Biochemist: The target is an AHH domain-containing protein from Bacillota, possibly just one domain of it, and the binder is a 69-residue minibinder.

Target sequence: MRNFQDAHPTKPVQIHHFASNKSKVYTPQFELILQNYEDLDLDGEWNKEPLHHQGRHPNDYHDFVLQQMKDINLIAQGNSEIFKKEFESRVKDVIRNKEEMLYSAYWKKLKSGS

Starting binder: QPPPDLPSTITSSAEFHEFLREAGEAHVLEQEVDDDDDGETPEEAAALRRSARRIRRLLRRWLRRRAAA

This is the structural model for those sequences.
């Protein structure tokens, strides 16, 4: 019988930055978007949540987050409260309810059409 | 308010990869990054963040040159 957290049932609870602040590929692109928002940075609570996770996350995951942030930027138009509200619904809610998105098996299965 | 003339995003992965090659930073594409709370030391995390900020500055410069052309 699986539990609700069985995407990584043995992983510790650790703080996850949804938009990574440690990627030479993705972090510059996230921060370029955030320069439109005076009070937002990647270490803000809006970007963090304790999750059961550990290890590497695939580029497909980071591409997902990046695309969402681009879409959110068009919606929020420099308004930080709108940005945070949209980030909560479009990124954080999605991933907390589908933690397998943090790992390559999810994206491989999705792309194979299985 | 920051200057409005800088593009806020790159539109594609291919475009970002071309930026890295033109900037002499193609080696960055070989890096894989674990989640930030996943066992690295504070010193390692800070070094990664500094590297990311450097790439962002190069990216902003590159985007300005493209907009001017």
């Amino acid at each position: 019988m699986r539990n609700f957290q069985d995407a990584h049932p043995t992983k510790p609870v650790q703080i996850h930055h949804f938009a990574s602040n440690k990627s030479k590929v993705y972090t510059p692109q996230f921060e370029l978007i955030l320069q439109n928002y005076e009070d937002l940075d990647l270490d803000g609570e809006w970007n963090k949540e304790p999750l059961h996770h550990q290890g590497r996350h695939p580029n497909d995951y980071h591409d997902f987050v990046l695309q969402q942030m681009k879409d959110i930027n068009l919606i929020a138009q420099g308004n930080s409260e709108i940005f945070k509200k949209e980030f909560e619904s479009r990124v954080k809610d999605v991933i907390r309810n589908k933690e397998e998105m943090l790992y390559s098996a999810y994206w491989k299965k999705l792309k194979s059409g299985s | 308010q920051p200057p409005p003339d800088l593009p806020s995003t790159i539109t594609s992965s291919a475009e970002f990869h071309e930026f890295l090659r033109e900037a002499g930073e193609a080696h960055v594409l070989e890096q894989e990054v674990d989640d930030d709370d996943d066992g690295e030391t504070p010193e390692e995390a800070a070094a990664l963040r500094r590297s990311a900020r450097r790439i962002r500055r190069l990216l902003r410069r590159w985007l300005r040159r493209r907009a001017a052309a």

Where do they meet?

Structural biologist: The site spans target helix residues, including T27, P28, Q29, E31, L32, I33 and K70, and loops at N21 to V25 and Q54 to P58. All structures and outcomes here are computed predictions, with no binding measured.

Biochemist: What does R56L do in the binder's third helix?

Structural biologist: It is predicted to bind better and becomes the parent, the design that further mutations build on. The arginine lies against target P28 and E31, forming a salt bridge with E31. Leucine keeps both neighbours without the bridge, which suggests that nonpolar packing matters more here than charge pairing.

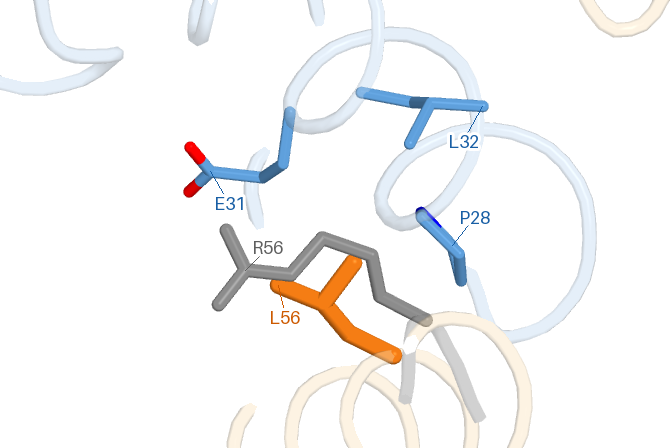
R56L beside target P28, E31 and L32, with the old side chain gray, the new one orange and target residues blue. Throughout, dashed lines are the polar contacts of just the one model drawn; the text counts only contacts that most of the models share.

Biochemist: What about I10F+L48A+R60G?

Structural biologist: That ranks far lower. In the parent, binder loop residue I10 grazes target Q29, L32 and K70, while on helix 3, L48 rests against target K22 and R60 brushes target Q35. The variant has no reliable placement. Crowding by phenylalanine, lost packing with alanine and a helix loosened by glycine are all plausible, but inseparable.

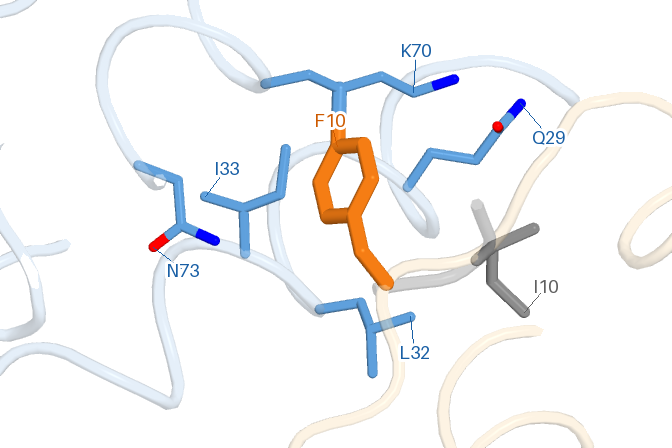
I10F among target Q29, L32, I33, K70 and N73.

Biochemist: And I10S+D38N, both in binder loops?

Structural biologist: It scores level with the parent, which stays. Serine makes light contact much as isoleucine does, now with target L32, I33 and K70, and N38 loses the aspartate's faint touch on target G55. Binder T9 gains contacts with target I33 and N36, and binder E32 a backbone hydrogen bond to target N59, without net benefit.

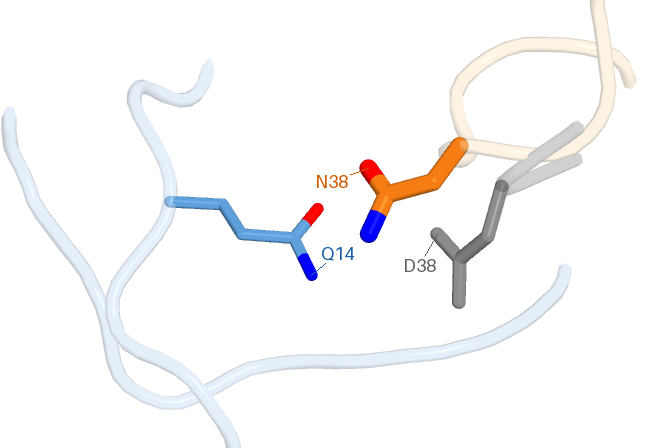
D38N near target Q14, with the old binder laid onto the new pose.

Biochemist: How does I55E fare, in helix 3?

Structural biologist: It is predicted to bind far worse. Isoleucine sits against target K24 and P28, whereas the glutamate design cannot be placed with confidence. The proline ring and the lysine's hydrocarbon stem probably need a nonpolar partner, and burying a charge there would be costly.

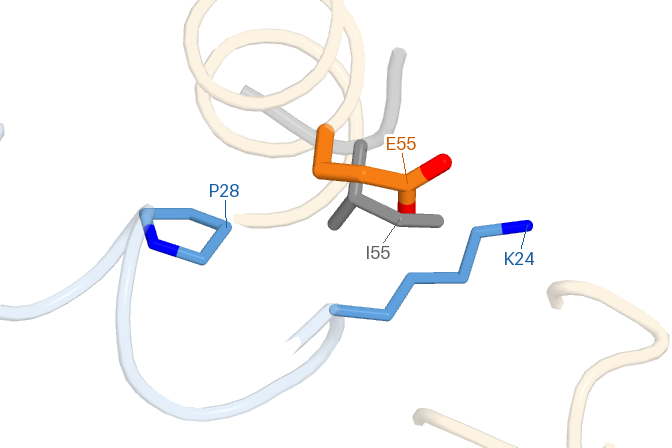
I55E next to target K24 and P28.

Biochemist: What happens with V28Y+D37E?

Structural biologist: The design scores below the parent. On binder helix 2, tyrosine keeps valine's packing against target K24 and adds a hydrogen bond to it. In the binder loop, E37 loses the aspartate's glancing contact with target G55. Either mutation could be responsible, but an added hydrogen bond evidently guarantees nothing.

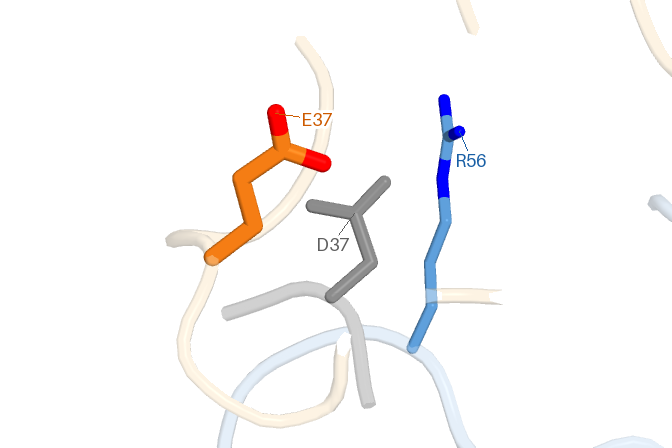
D37E near target R56.

Biochemist: And A52R, on helix 3?

Structural biologist: It ranks far lower. Alanine lies against target T27, and with arginine no dependable pose emerges. My inference is that the helix approaches the target so closely here that a methyl group fits and a long, charged side chain does not.

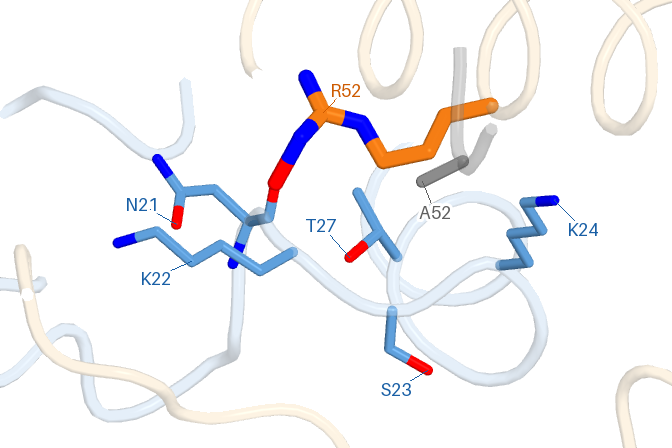
A52R with target N21, K22, S23, K24 and T27.

Biochemist: What does F16Q do in helix 1?

Structural biologist: Predicted binding is far worse. The phenylalanine ring covers target V25 and Q29, while the glutamine design's position is uncertain. A flexible, polar amide probably cannot replace that broad hydrophobic surface.

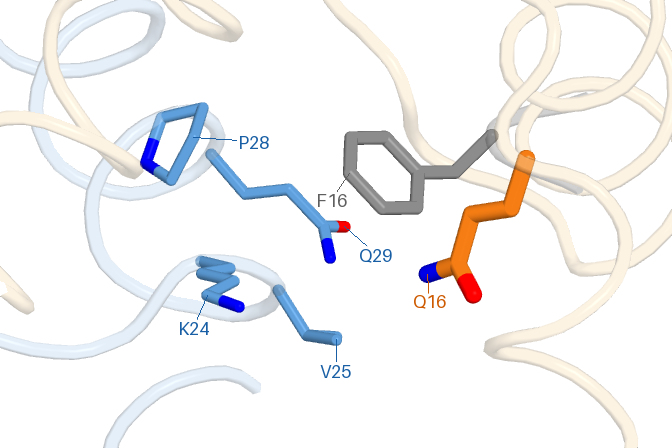
F16Q by target K24, V25, P28 and Q29, with the variant laid onto the earlier design's pose.

Biochemist: How about V28L+L48Y?

Structural biologist: This one ranks lower. Binder L28 meets target K24 just as valine does. Binder Y48 keeps leucine's contact with target K22, and adds packing on target K24 and a hydrogen bond to target R56. The contacts don't explain the drop, though both side chains grow and may fit less comfortably.

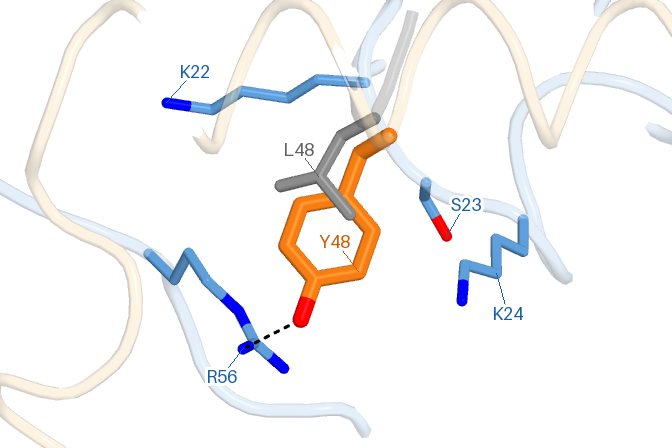
L48Y beside target K22, S23, K24 and R56.

Biochemist: What comes of D34N+L56N+R60D?

Structural biologist: It scores far below the parent, with no trustworthy pose. Beforehand, binder loop residue D34 has no stable contact, L56 lies on target P28 and E31, and binder R60 just reaches target Q35. Losing leucine's nonpolar surface may hurt, as may adding an acid near target E31, but neither is isolated.

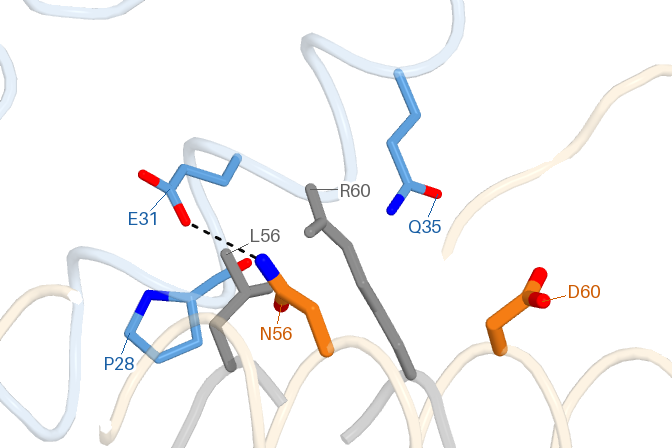
L56N+R60D with target P28, E31 and Q35.

Biochemist: And the loop mutations S8V+D34S?

Structural biologist: The ranking is essentially unchanged, so neither is kept. Binder position 8 trades a light touch on target L32 for equally light ones on N36 and N73. Binder position 34, previously without a steady partner, skims target K22, R56 and H57. Such marginal contacts seem to count for little.

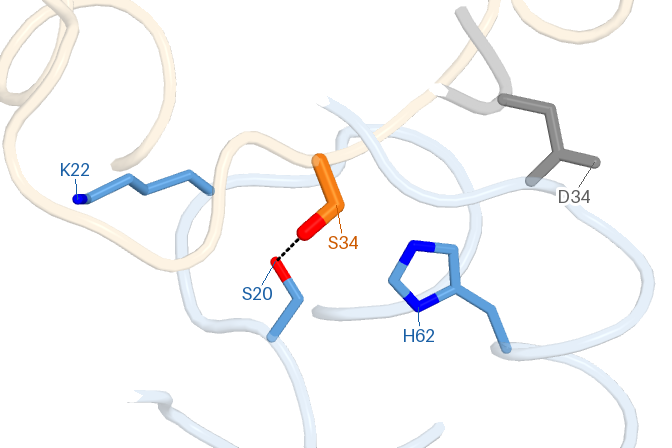
D34S near target S20, K22 and H62, with the old binder laid onto the new pose.

Biochemist: Where does D37N+L56R land?

Structural biologist: It ranks lower than the parent. Binder position 37 goes from grazing target G55 to resting on target R56, and binder D34 gains packing with target N59. The restored binder arginine keeps target P28 and E31 and recovers its salt bridge. The result agrees with the earlier preference for leucine, although D37N may contribute.

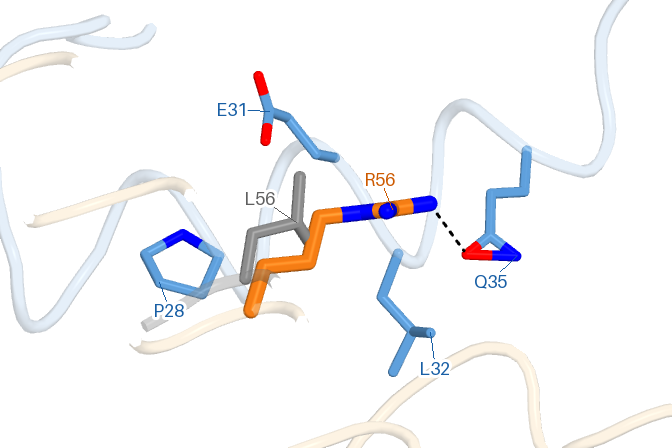
L56R beside target P28, E31, L32 and Q35.

Biochemist: What about L6T+L63Y?

Structural biologist: That is predicted to bind worse. Binder loop position 6 remains peripheral, brushing target Q35 before and both L32 and Q35 after. On helix 3, L63 packs against target L32, which tyrosine hardly reaches. Loosening that leucine pair is a reasonable explanation, though the mutations come together.

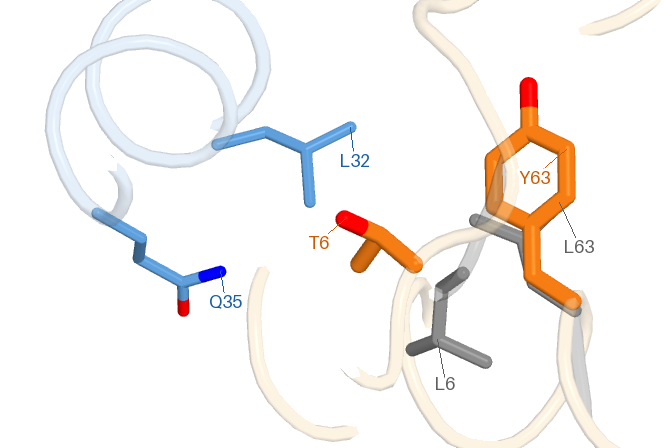
L6T+L63Y near target L32 and Q35, with the old binder laid onto the new pose.

Biochemist: How does S8L+T11P+S51E do?

Structural biologist: It scores above the parent and replaces it, with R56L retained. Binder position 8 goes from grazing target L32 to packing against N36. Where T11 only brushes target K70, proline makes a backbone hydrogen bond to it and lies on target L32. On helix 3, E51 keeps serine's contact with target K24. Binder I10 and R60 also settle against target I33 and Q35, respectively. A stiffer, more hydrophobic loop may suit this patch, but this design alone cannot assign credit.

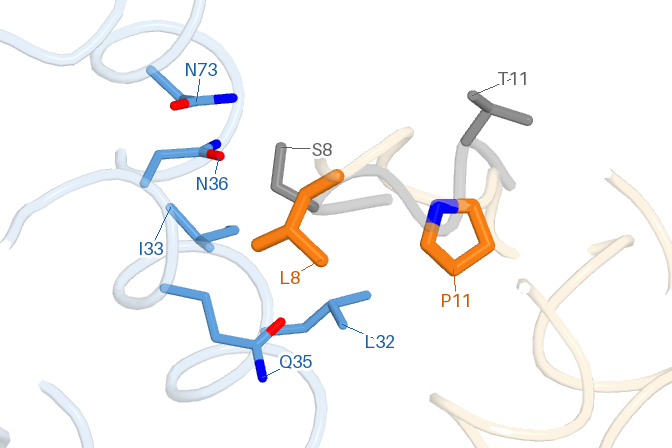
S8L+T11P with target L32, I33, Q35, N36 and N73.

Biochemist: On that parent, what does I10W+V28K give?

Structural biologist: A design that ranks far lower. Tryptophan keeps isoleucine's contacts with target L32 and I33 but loses K70, and binder K28 still meets target K24. Binder L8 also lets go of target N36, and binder D36 of target Y103. The bulky ring may displace the loop, or the two lysines may repel.

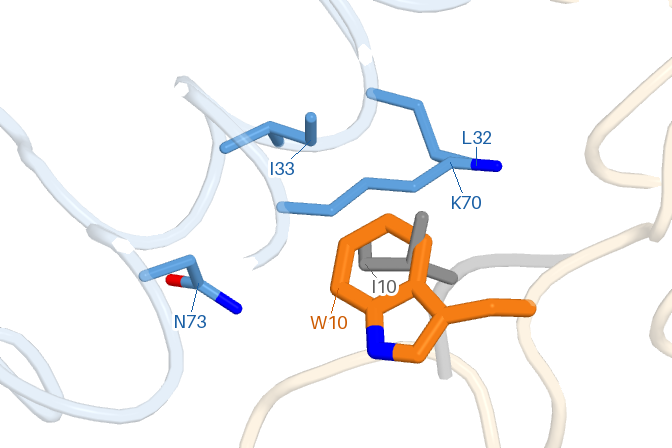
I10W among target L32, I33, K70 and N73.

Biochemist: And F16Y+D36S+E40L?

Structural biologist: Predicted binding is about the same, and the parent stays. Tyrosine preserves the ring's packing on target V25 and Q29, adding hydrogen bonds to the target backbone at K24 and V25. In the binder loop, position 36 shifts from target Y103 to G55, while L40 still lies against target K22 without glutamate's salt bridge.

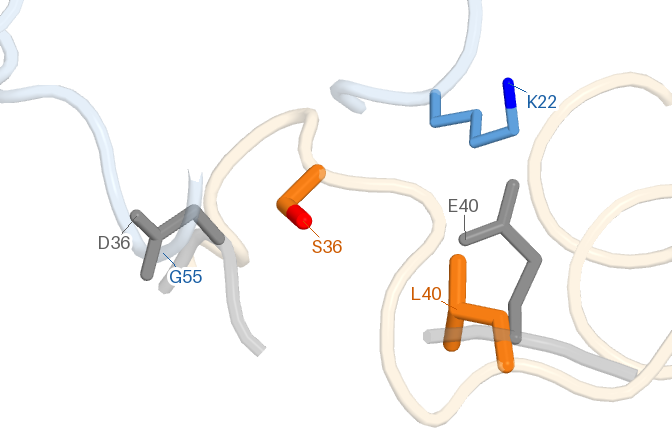
D36S+E40L near target K22 and G55, with the old binder laid onto the new pose.

Biochemist: What if it is just F16Y+D36S?

Structural biologist: That also scores level and is not carried forward. Y16 keeps the ring contacts and hydrogen bonds to the backbone of target V25. S36 leaves target Y103 to skim Q54, G55 and R56, and binder L48 loses target K24. Comparing the two designs suggests that binder E40's salt bridge adds little.

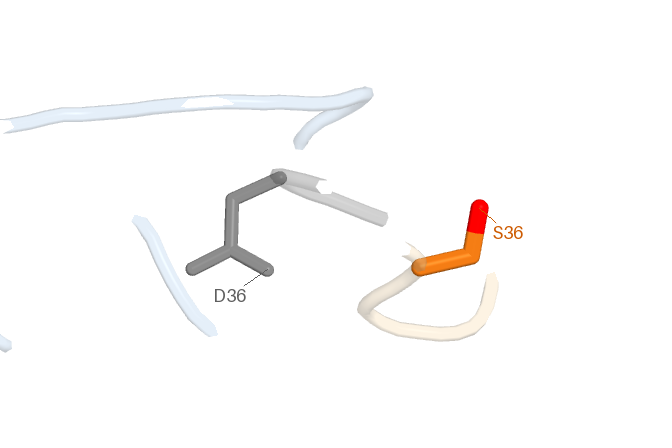
D36S, with the old binder laid onto the new pose and no target residue close enough to draw.

Biochemist: What does P11D do?

Structural biologist: It ranks lower. Proline's packing on target L32 and backbone hydrogen bond to K70 give way to a faint contact with K70. Binder I10 gains its own backbone bond to that lysine but loses target L32 and I33, and binder L8 loses target N36. This supports the idea that proline holds the loop against the hydrophobic patch.

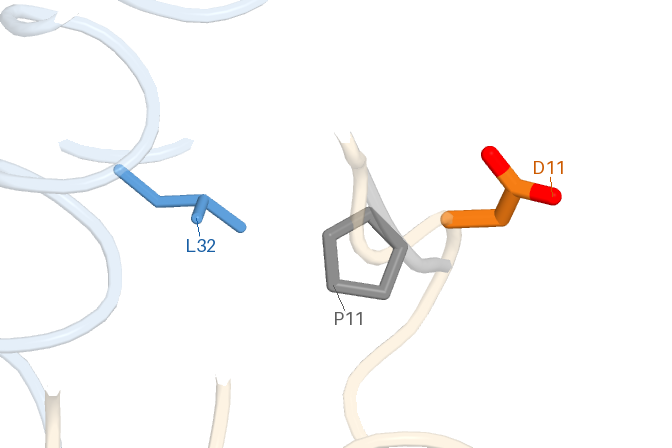
P11D beside target L32.

Biochemist: And D35H+R60V?

Structural biologist: The design is predicted to bind better and becomes the parent. Binder loop position 35 makes only light contacts, with target R56 and S104 before and R56, H57 and P58 after. On helix 3, arginine's packing against target Q35 becomes valine's slight touch on L32 and Q35, and binder L8 loses target N36. These contacts don't account for the gain, and neither mutation is isolated.

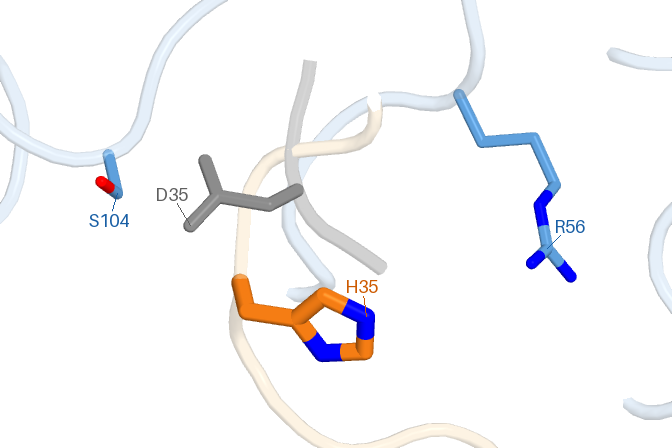
D35H near target R56 and S104.

Biochemist: Which design is best overall?

Structural biologist: That one, carrying S8L+T11P+D35H+S51E+R56L+R60V. It ranks far higher than the start, and its interface is predicted with confidence.

Final binder: QPPPDLPLTIPSSAEFHEFLREAGEAHVLEQEVDHDDDGETPEEAAALRREARRILRLLVRWLRRRAAA

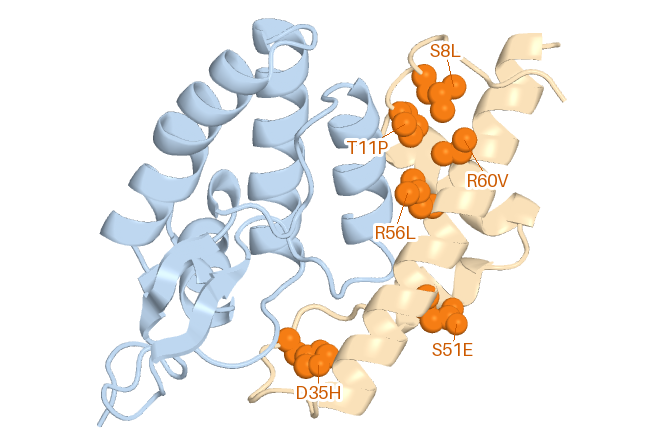
The whole final complex, with the target pale blue, the binder pale orange and side chains that differ from the start as orange spheres.

Biochemist: So what does this target want from a binder?

Structural biologist: The predictions favor nonpolar cover for target V25, P28, L32 and I33. The clearest evidence comes from single mutations, which support binder F16 on target V25 and Q29, a small A52 against target T27, hydrophobic I55 and L56 around target P28, and P11 beside target L32. Tyrosine also appears acceptable at binder position 16.

With less certainty, they favor keeping aliphatic side chains at binder I10, V28, L48 and L63, although a design with serine at 10 holds level. Binder L8, H35, E51 and V60 belong to favored combinations, but their individual value is unknown.

They disfavor glutamine at binder position 16, arginine at 52 or 56, and an acid at 11 or 55. Designs with aromatics at 10, 28, 48 or 63 also rank lower, always alongside other mutations. Overall, the predictions reward well-fitted nonpolar packing more consistently than extra hydrogen bonds or salt bridges.